# Side-chain swaps in a minibinder against a DUF302 protein

The target is a DUF302 domain-containing protein from Hyphomicrobiales.

Target sequence: MRKVFAILAAVFALTFAAGNDAAKARDGVYRAVAVDTSRIAVRGHRHLAHALKPMLAAELSKALGARLGGRGGMLTVRITKIDLGTYGGQDEWSGQINDEIQGVVVVPGRGTIPIRVVLSPNGAGAWYAENVDERRVYRLIEAFAQWAAREV

Starting binder: SVKEDIAALEAIAKAYAEENGLSFEILPSDDPNVIVSKVAPVKDPERAVFIIMPYDPGDPKAFDKVAANFFYVIDKIAREAQ

Every structure and binding outcome here is a computer prediction, not a lab measurement.

## Candidate 1: P28V, F50N, I77M

Compared with the starting binder, this trio is predicted to bind far worse. Binder Phe50, on strand 3, originally pairs its backbone with target Arg116 and Val118 and rests against target Trp147. Small, polar Asn could lose that packing, but no reliable complex emerges to check. The swaps at loop residue 28 and at residue 77, on helix 2, may also contribute.

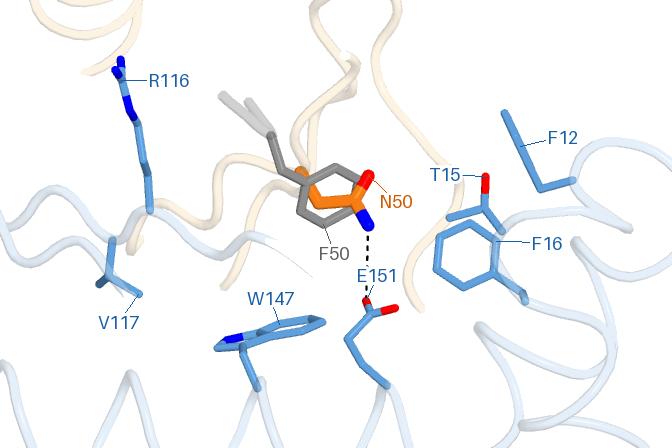
F50N near target Arg116, Val117 and Trp147, with the old side chain gray, the new one orange and target residues blue. In every panel, a dashed line is a polar contact in that particular model; the text counts only contacts that most of the models share.

## Candidate 2: V49I, P60S

Predicted affinity after V49I and P60S is reduced. Binder Val49, on strand 3, sits against target Arg116 and Val118, while loop residue Pro60 makes no lasting contact. Ile might crowd the site, or Ser might loosen the loop, but the docking is too uncertain to tell.

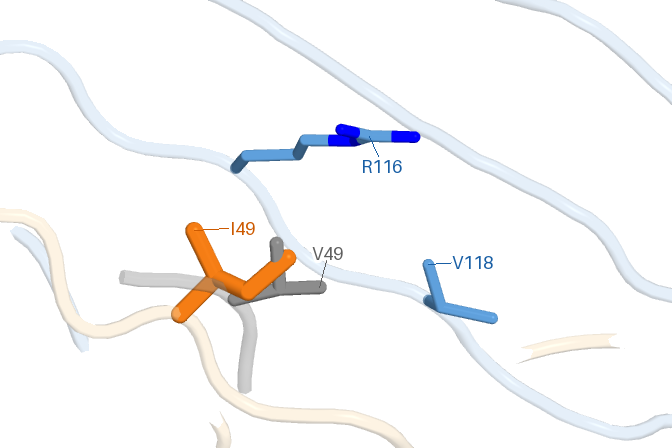
V49I overlaid on the earlier design's pose, beside target Arg116 and Val118.

## Candidate 3: P54H, Y72K

Basically, P54H and Y72K push predicted binding upward. Binder Pro54, on strand 3, only leans on target Ser120, whereas His54 hydrogen-bonds to it through the backbone. Unlike proline, histidine has a backbone NH to offer, which may suit this position.

On helix 2, Tyr72's packing against target Asp91 gives way to a hydrogen bond from Lys72 to the backbone of target Gln96. The binder shifts, and its Asn69 loses a bond to target Ser120. Either swap could explain the gain, and both carry forward in the new running best.

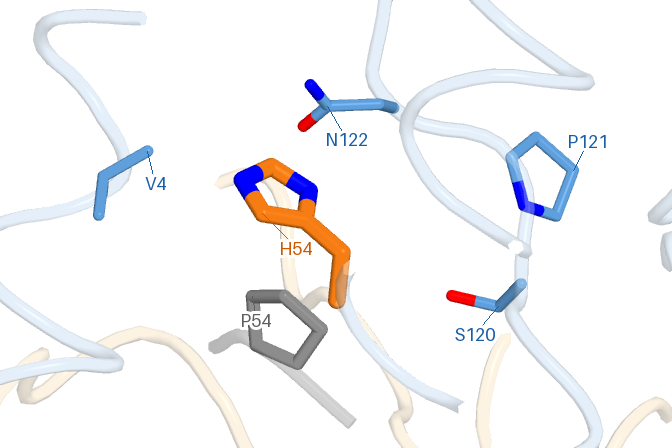
P54H beside target Ser120, Pro121 and Asn122.

## Candidate 4: D31Y, E80Q

Against the running best, this pair comes out worse in the prediction. Binder Glu80, on helix 2, forms a salt bridge with target Arg116, which neutral Gln reduces to a hydrogen bond. Binder His54 also loses its bond to target Ser120. Loop position 31 has no lasting contact either way, so the lost charge is a reasonable suspect.

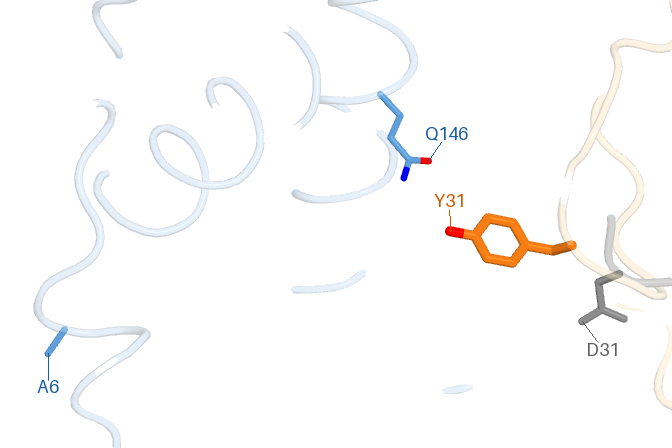
D31Y with target Ala6 and Gln146.

## Candidate 5: F50W, K76R, E80Y

Modelled affinity after these three swaps is sharply reduced. They alter the binder's Phe50, which lies against target Trp147, and its helix 2 residues Lys76 and Glu80, which form salt bridges with target Glu100 and Arg116 respectively. Added bulk and a missing negative charge could both hurt, but there is no trustworthy pose to separate them.

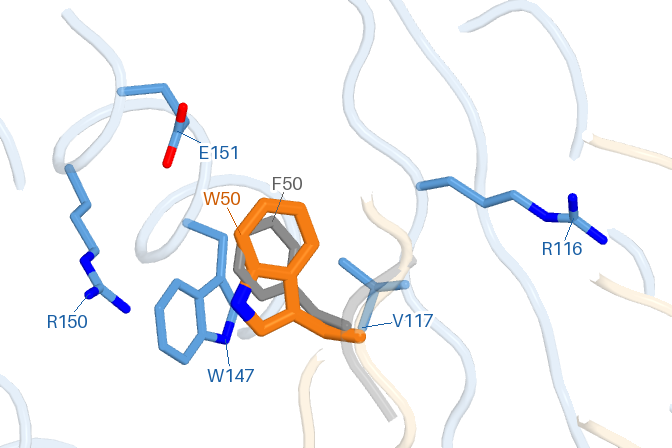
F50W superimposed on the earlier design's pose, near target Arg116, Trp147 and Glu151.

## Candidate 6: F50R, D56N

F50R and D56N leave expected binding about where it is. Binder Arg50 keeps the backbone pairing and the packing against target Trp147, and adds a salt bridge to target Glu151. Loop position 56 stays clear of the target. Arginine's long chain apparently substitutes for the ring, but the extra bridge brings no visible gain, and neither swap is kept.

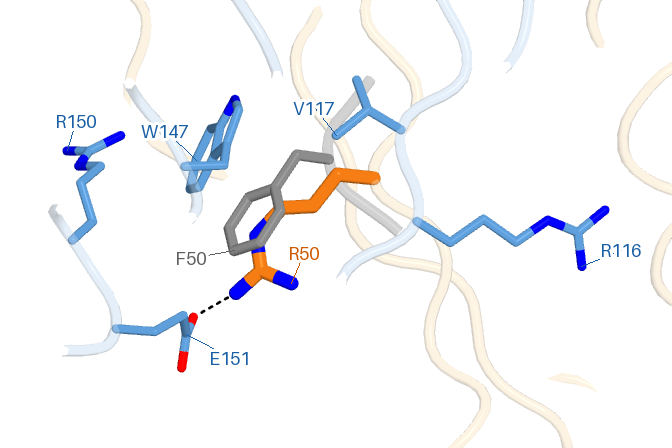
F50R among target Arg116, Val117, Trp147 and Glu151.

## Candidate 7: P28V, K65Y

The prediction for this pair is worse than for the running best. On binder helix 2, Lys65 only grazes target Gln96, while Tyr65 makes a backbone hydrogen bond with it and packs against target Ser94. Binder Val28 brushes target Thr15.

Elsewhere, binder Asn69 regains its bond to target Ser120, but His54 loses its own, and binder Val73 comes off target Val118. The new contacts may cost more useful ones along the target's strand.

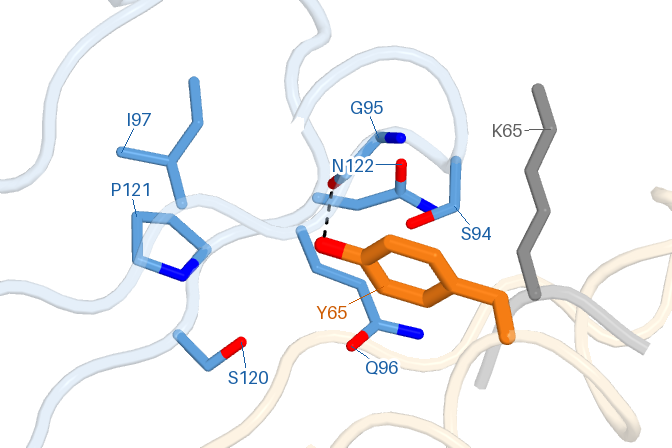
K65Y near target Ser94, Gln96 and Ser120.

## Candidate 8: E46V, N69K

Computed affinity falls steeply after E46V and N69K. Binder Asn69, on helix 2, sits against target Gln96 and hydrogen-bonds to target Asn98. Lys reaches target Ser120 and Asn122 instead. Loop position 46 just skims target Pro114 in both versions, so I would suspect the loss of the short amide's contacts.

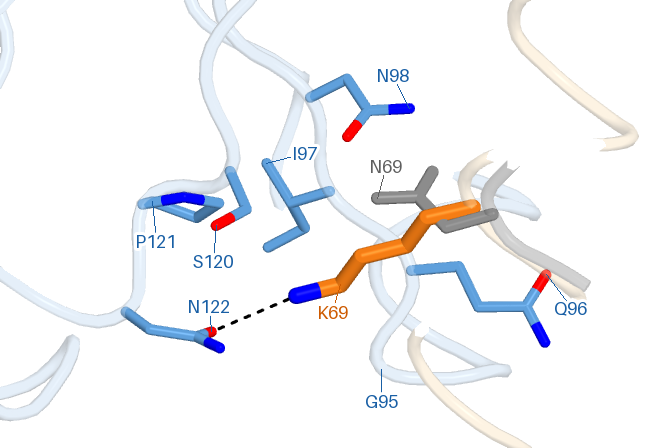
N69K among target Gln96, Asn98, Ser120 and Asn122.

## Candidate 9: P28G, S37V

Basically, P28G and S37V move predicted binding nowhere. Binder Gly28, in a loop, gains only a glancing contact with target Leu14, and position 37, on strand 2, has no regular partner as Ser or Val. Both seem peripheral, and the running best stands.

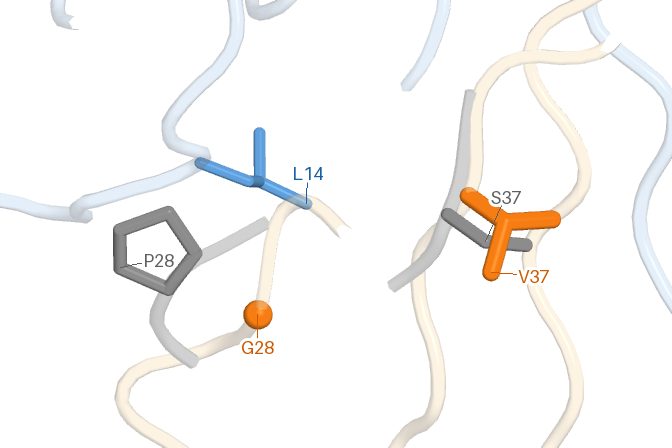
P28G and S37V with target Leu14.

## Candidate 10: S23T, F50R, I52E

This trio is predicted to bind better than the running best. On binder strand 3, Glu52 keeps Ile's backbone pairing with target Val118 and Ser120 and its packing against target Leu119. It adds a hydrogen bond to target Trp147, whose indole NH is a natural partner for a carboxylate.

Binder Arg50 retains the Trp147 contact, adds packing against target Ile115 and Val117, and forms a salt bridge with target Glu151. Position 23, on strand 1, stays off the interface. Since F50R brings no gain in candidate 6, Glu52 is the likeliest contributor, though it is not tested alone. All three swaps join the running best.

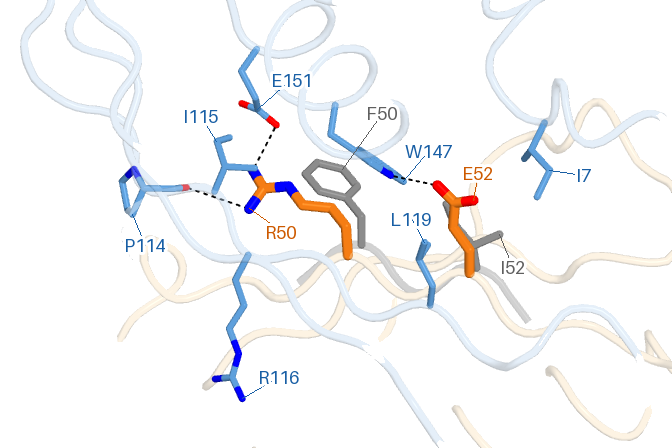
F50R and I52E with target Ile115, Leu119, Trp147 and Glu151.

## Candidate 11: D30R, D56S, K72I

Expected affinity after these swaps is essentially unchanged, so they are not kept. Binder Ile72 trades lysine's hydrogen bond to target Gln96 for packing on the same residue. In the binder's loops, Ser56 bonds to target Asn122 and Arg30 grazes target Gln146.

The pose shifts, bringing binder His54 against target Asn122 and Gly123, while binder Asn69 packs on target Asn98 instead of bonding to it. The gains and losses appear to cancel.

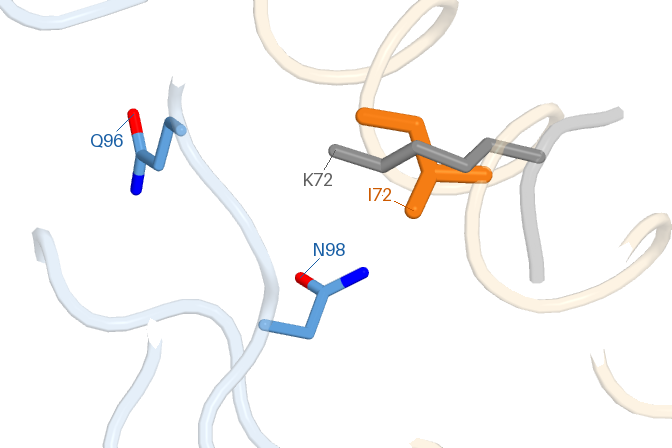
K72I beside target Gln96 and Asn98.

## Candidate 12: S29W, K72N

S29W and K72N push modelled binding neither up nor down, and the running best stays. Binder Trp29 reaches from its loop onto target Trp147 and Arg150, where Ser has no lasting contact. The shorter Asn72 loses the bond to target Gln96. Either the effects offset each other or neither contact matters much.

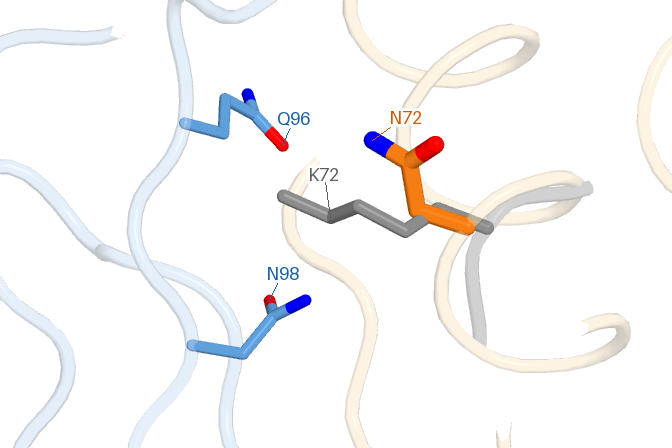
K72N with target Gln96 and Asn98.

## Candidate 13: D30Q, R50F, K65Q

The prediction puts this trio level with the running best, which stays in place. Binder Phe50 keeps the backbone pairing and packs against target Trp147 and Glu151, without a salt bridge. Binder Gln65 gives up lysine's contact with target Trp93, loop position 30 stays clear, and binder Met53 settles against target Ser120. Arginine's charge at position 50 looks dispensable.

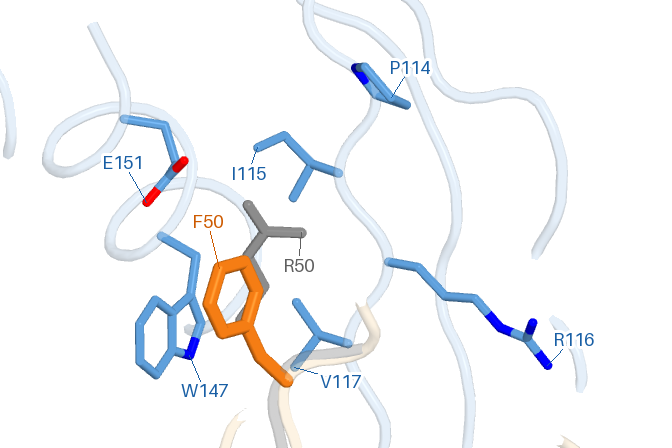
R50F near target Ile115, Val117, Trp147 and Glu151.

## Candidate 14: R50M, H54W

Predicted affinity after R50M and H54W is about the same, and neither is carried forward. Binder Met50 keeps the backbone pairing and covers target Trp147, but drops the contacts with target Ile115, Val117 and Glu151. Binder Trp54 still rests on target Asn122 but lacks the bond to target Ser120. Preserved packing seems to be enough at both positions.

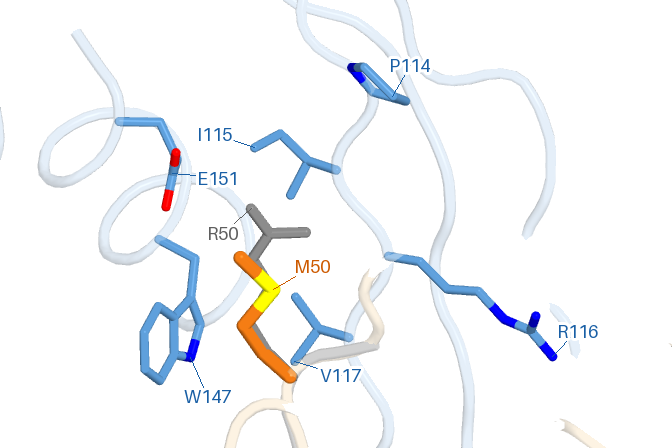
R50M near target Ile115, Val117, Trp147 and Glu151.

## Candidate 15: N69L, E80V

Basically, N69L and E80V drive predicted binding a long way down. Binder Leu69 packs against target Gln96 and Pro121 but cannot reproduce asparagine's hydrogen bonds to target Gln96 and Asn98. Binder Val80 loses the salt bridge to target Arg116, and the pose shifts. Helix 2 probably needs these polar anchors, though their separate shares are unknown.

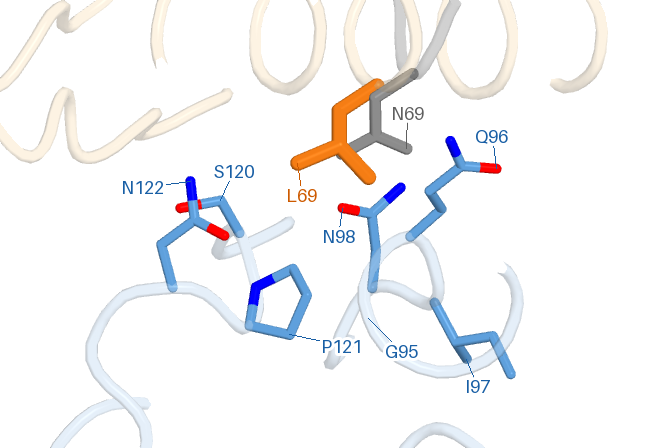
N69L among target Gln96, Asn98 and Pro121.

## Candidate 16: V34I, R50Y

This pair is computed to be roughly equivalent to the running best and does not replace it. Despite a shift in pose, binder Tyr50 preserves the backbone pairing and the packing on target Trp147, with a hydrogen bond to target Glu151 replacing the salt bridge. Position 34, on strand 2, stays away from the target. Again, covering Trp147 seems to matter more than charge.

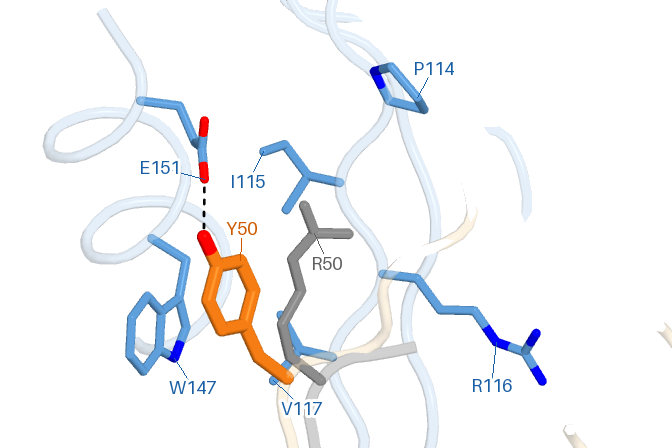
R50Y beside target Val117, Trp147 and Glu151.

## Candidate 17: E52I, K65L

Modelled affinity after E52I and K65L is greatly reduced. Binder Ile52 keeps the strand pairing and the contact with target Leu119 but cannot hydrogen-bond to target Trp147. Binder Leu65 leaves target Trp93 and only brushes target Gly95.

As the pose shifts, binder Asn69 and Lys72 lose their bonds to target Asn98 and Gln96, and binder Lys76 comes near the like-charged target Lys81. Candidate 13 tolerates losing the Trp93 contact, which points toward Glu52 as the larger loss, although Leu65 could do its own harm.

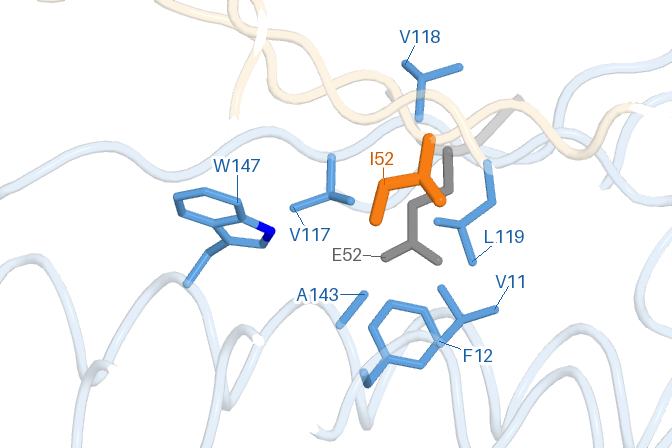
E52I with target Val118, Leu119 and Trp147.

## Candidate 18: R50F, I51N

R50F and I51N push expected binding downward. Binder Phe50 makes the same contacts as in candidate 13, where it is tolerated, so suspicion falls on its strand 3 neighbor. Binder Ile51 only grazes target Val118, and Asn51 grazes target Asn98 as well. Those contacts explain little, but Asn is a poorer strand former and might destabilize the binder's pairing edge.

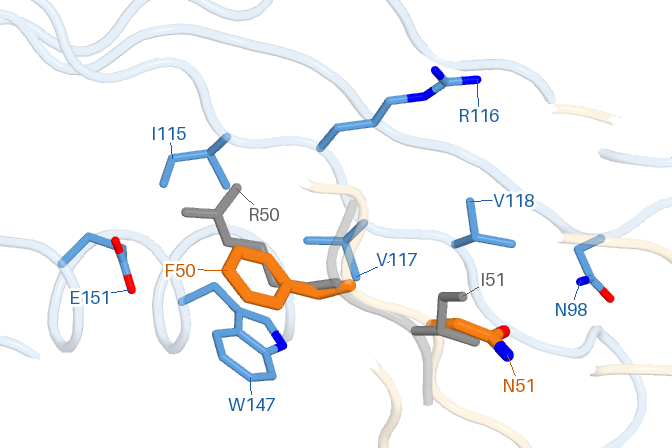
R50F and I51N with target Asn98, Val118, Trp147 and Glu151.

## The overall best

Candidate 10 is the overall best, carrying S23T, F50R, I52E, P54H and Y72K. It is predicted to bind far better than the starting design, with a confidently modelled interface.

Final binder: SVKEDIAALEAIAKAYAEENGLTFEILPSDDPNVIVSKVAPVKDPERAVRIEMHYDPGDPKAFDKVAANFFKVIDKIAREAQ

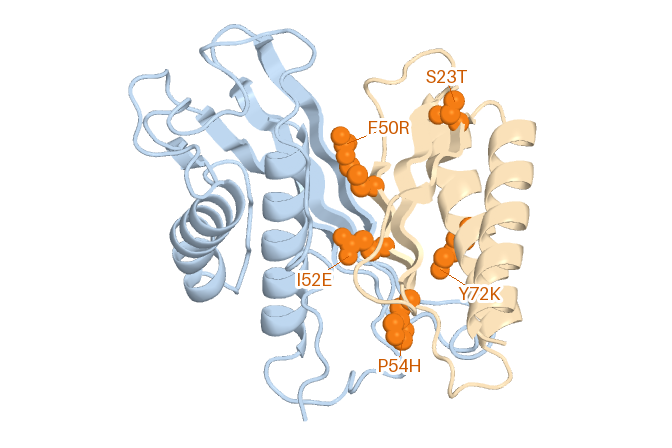
The whole final complex, with the target pale blue, the binder pale orange and the side chains that differ from the start as orange spheres.

## What this target wants from a binder

The predictions favor a binder strand that pairs its backbone, through positions 50 and 52, with target Arg116, Val118 and Ser120. At binder position 52 they favor Glu, which packs against target Leu119 and hydrogen-bonds to target Trp147. Position 50 wants a side chain that can lie against Trp147, and Arg, Phe, Met and Tyr all serve. Asn and Trp there appear only in multi-swap candidates with much poorer predictions.

On the binder's helix 2, the predictions favor Asn69 for hydrogen bonds to target Gln96 and Asn98, and Glu80 for a salt bridge to target Arg116. Every candidate replacing either fares worse, though always alongside other swaps. The best design also keeps binder Val49 and Val73 against target Val118, and binder Lys76 paired with target Glu100. Binder positions 54 and 72 are more forgiving, accepting His or Trp at 54 and Lys, Ile or Asn at 72.

On this evidence, avoid trading the polar anchors at binder positions 52, 69 and 80 for hydrophobic side chains. Be wary of Asn at 51 and of Tyr or Leu at 65, and expect little from extra contacts made by the binder's outlying loops.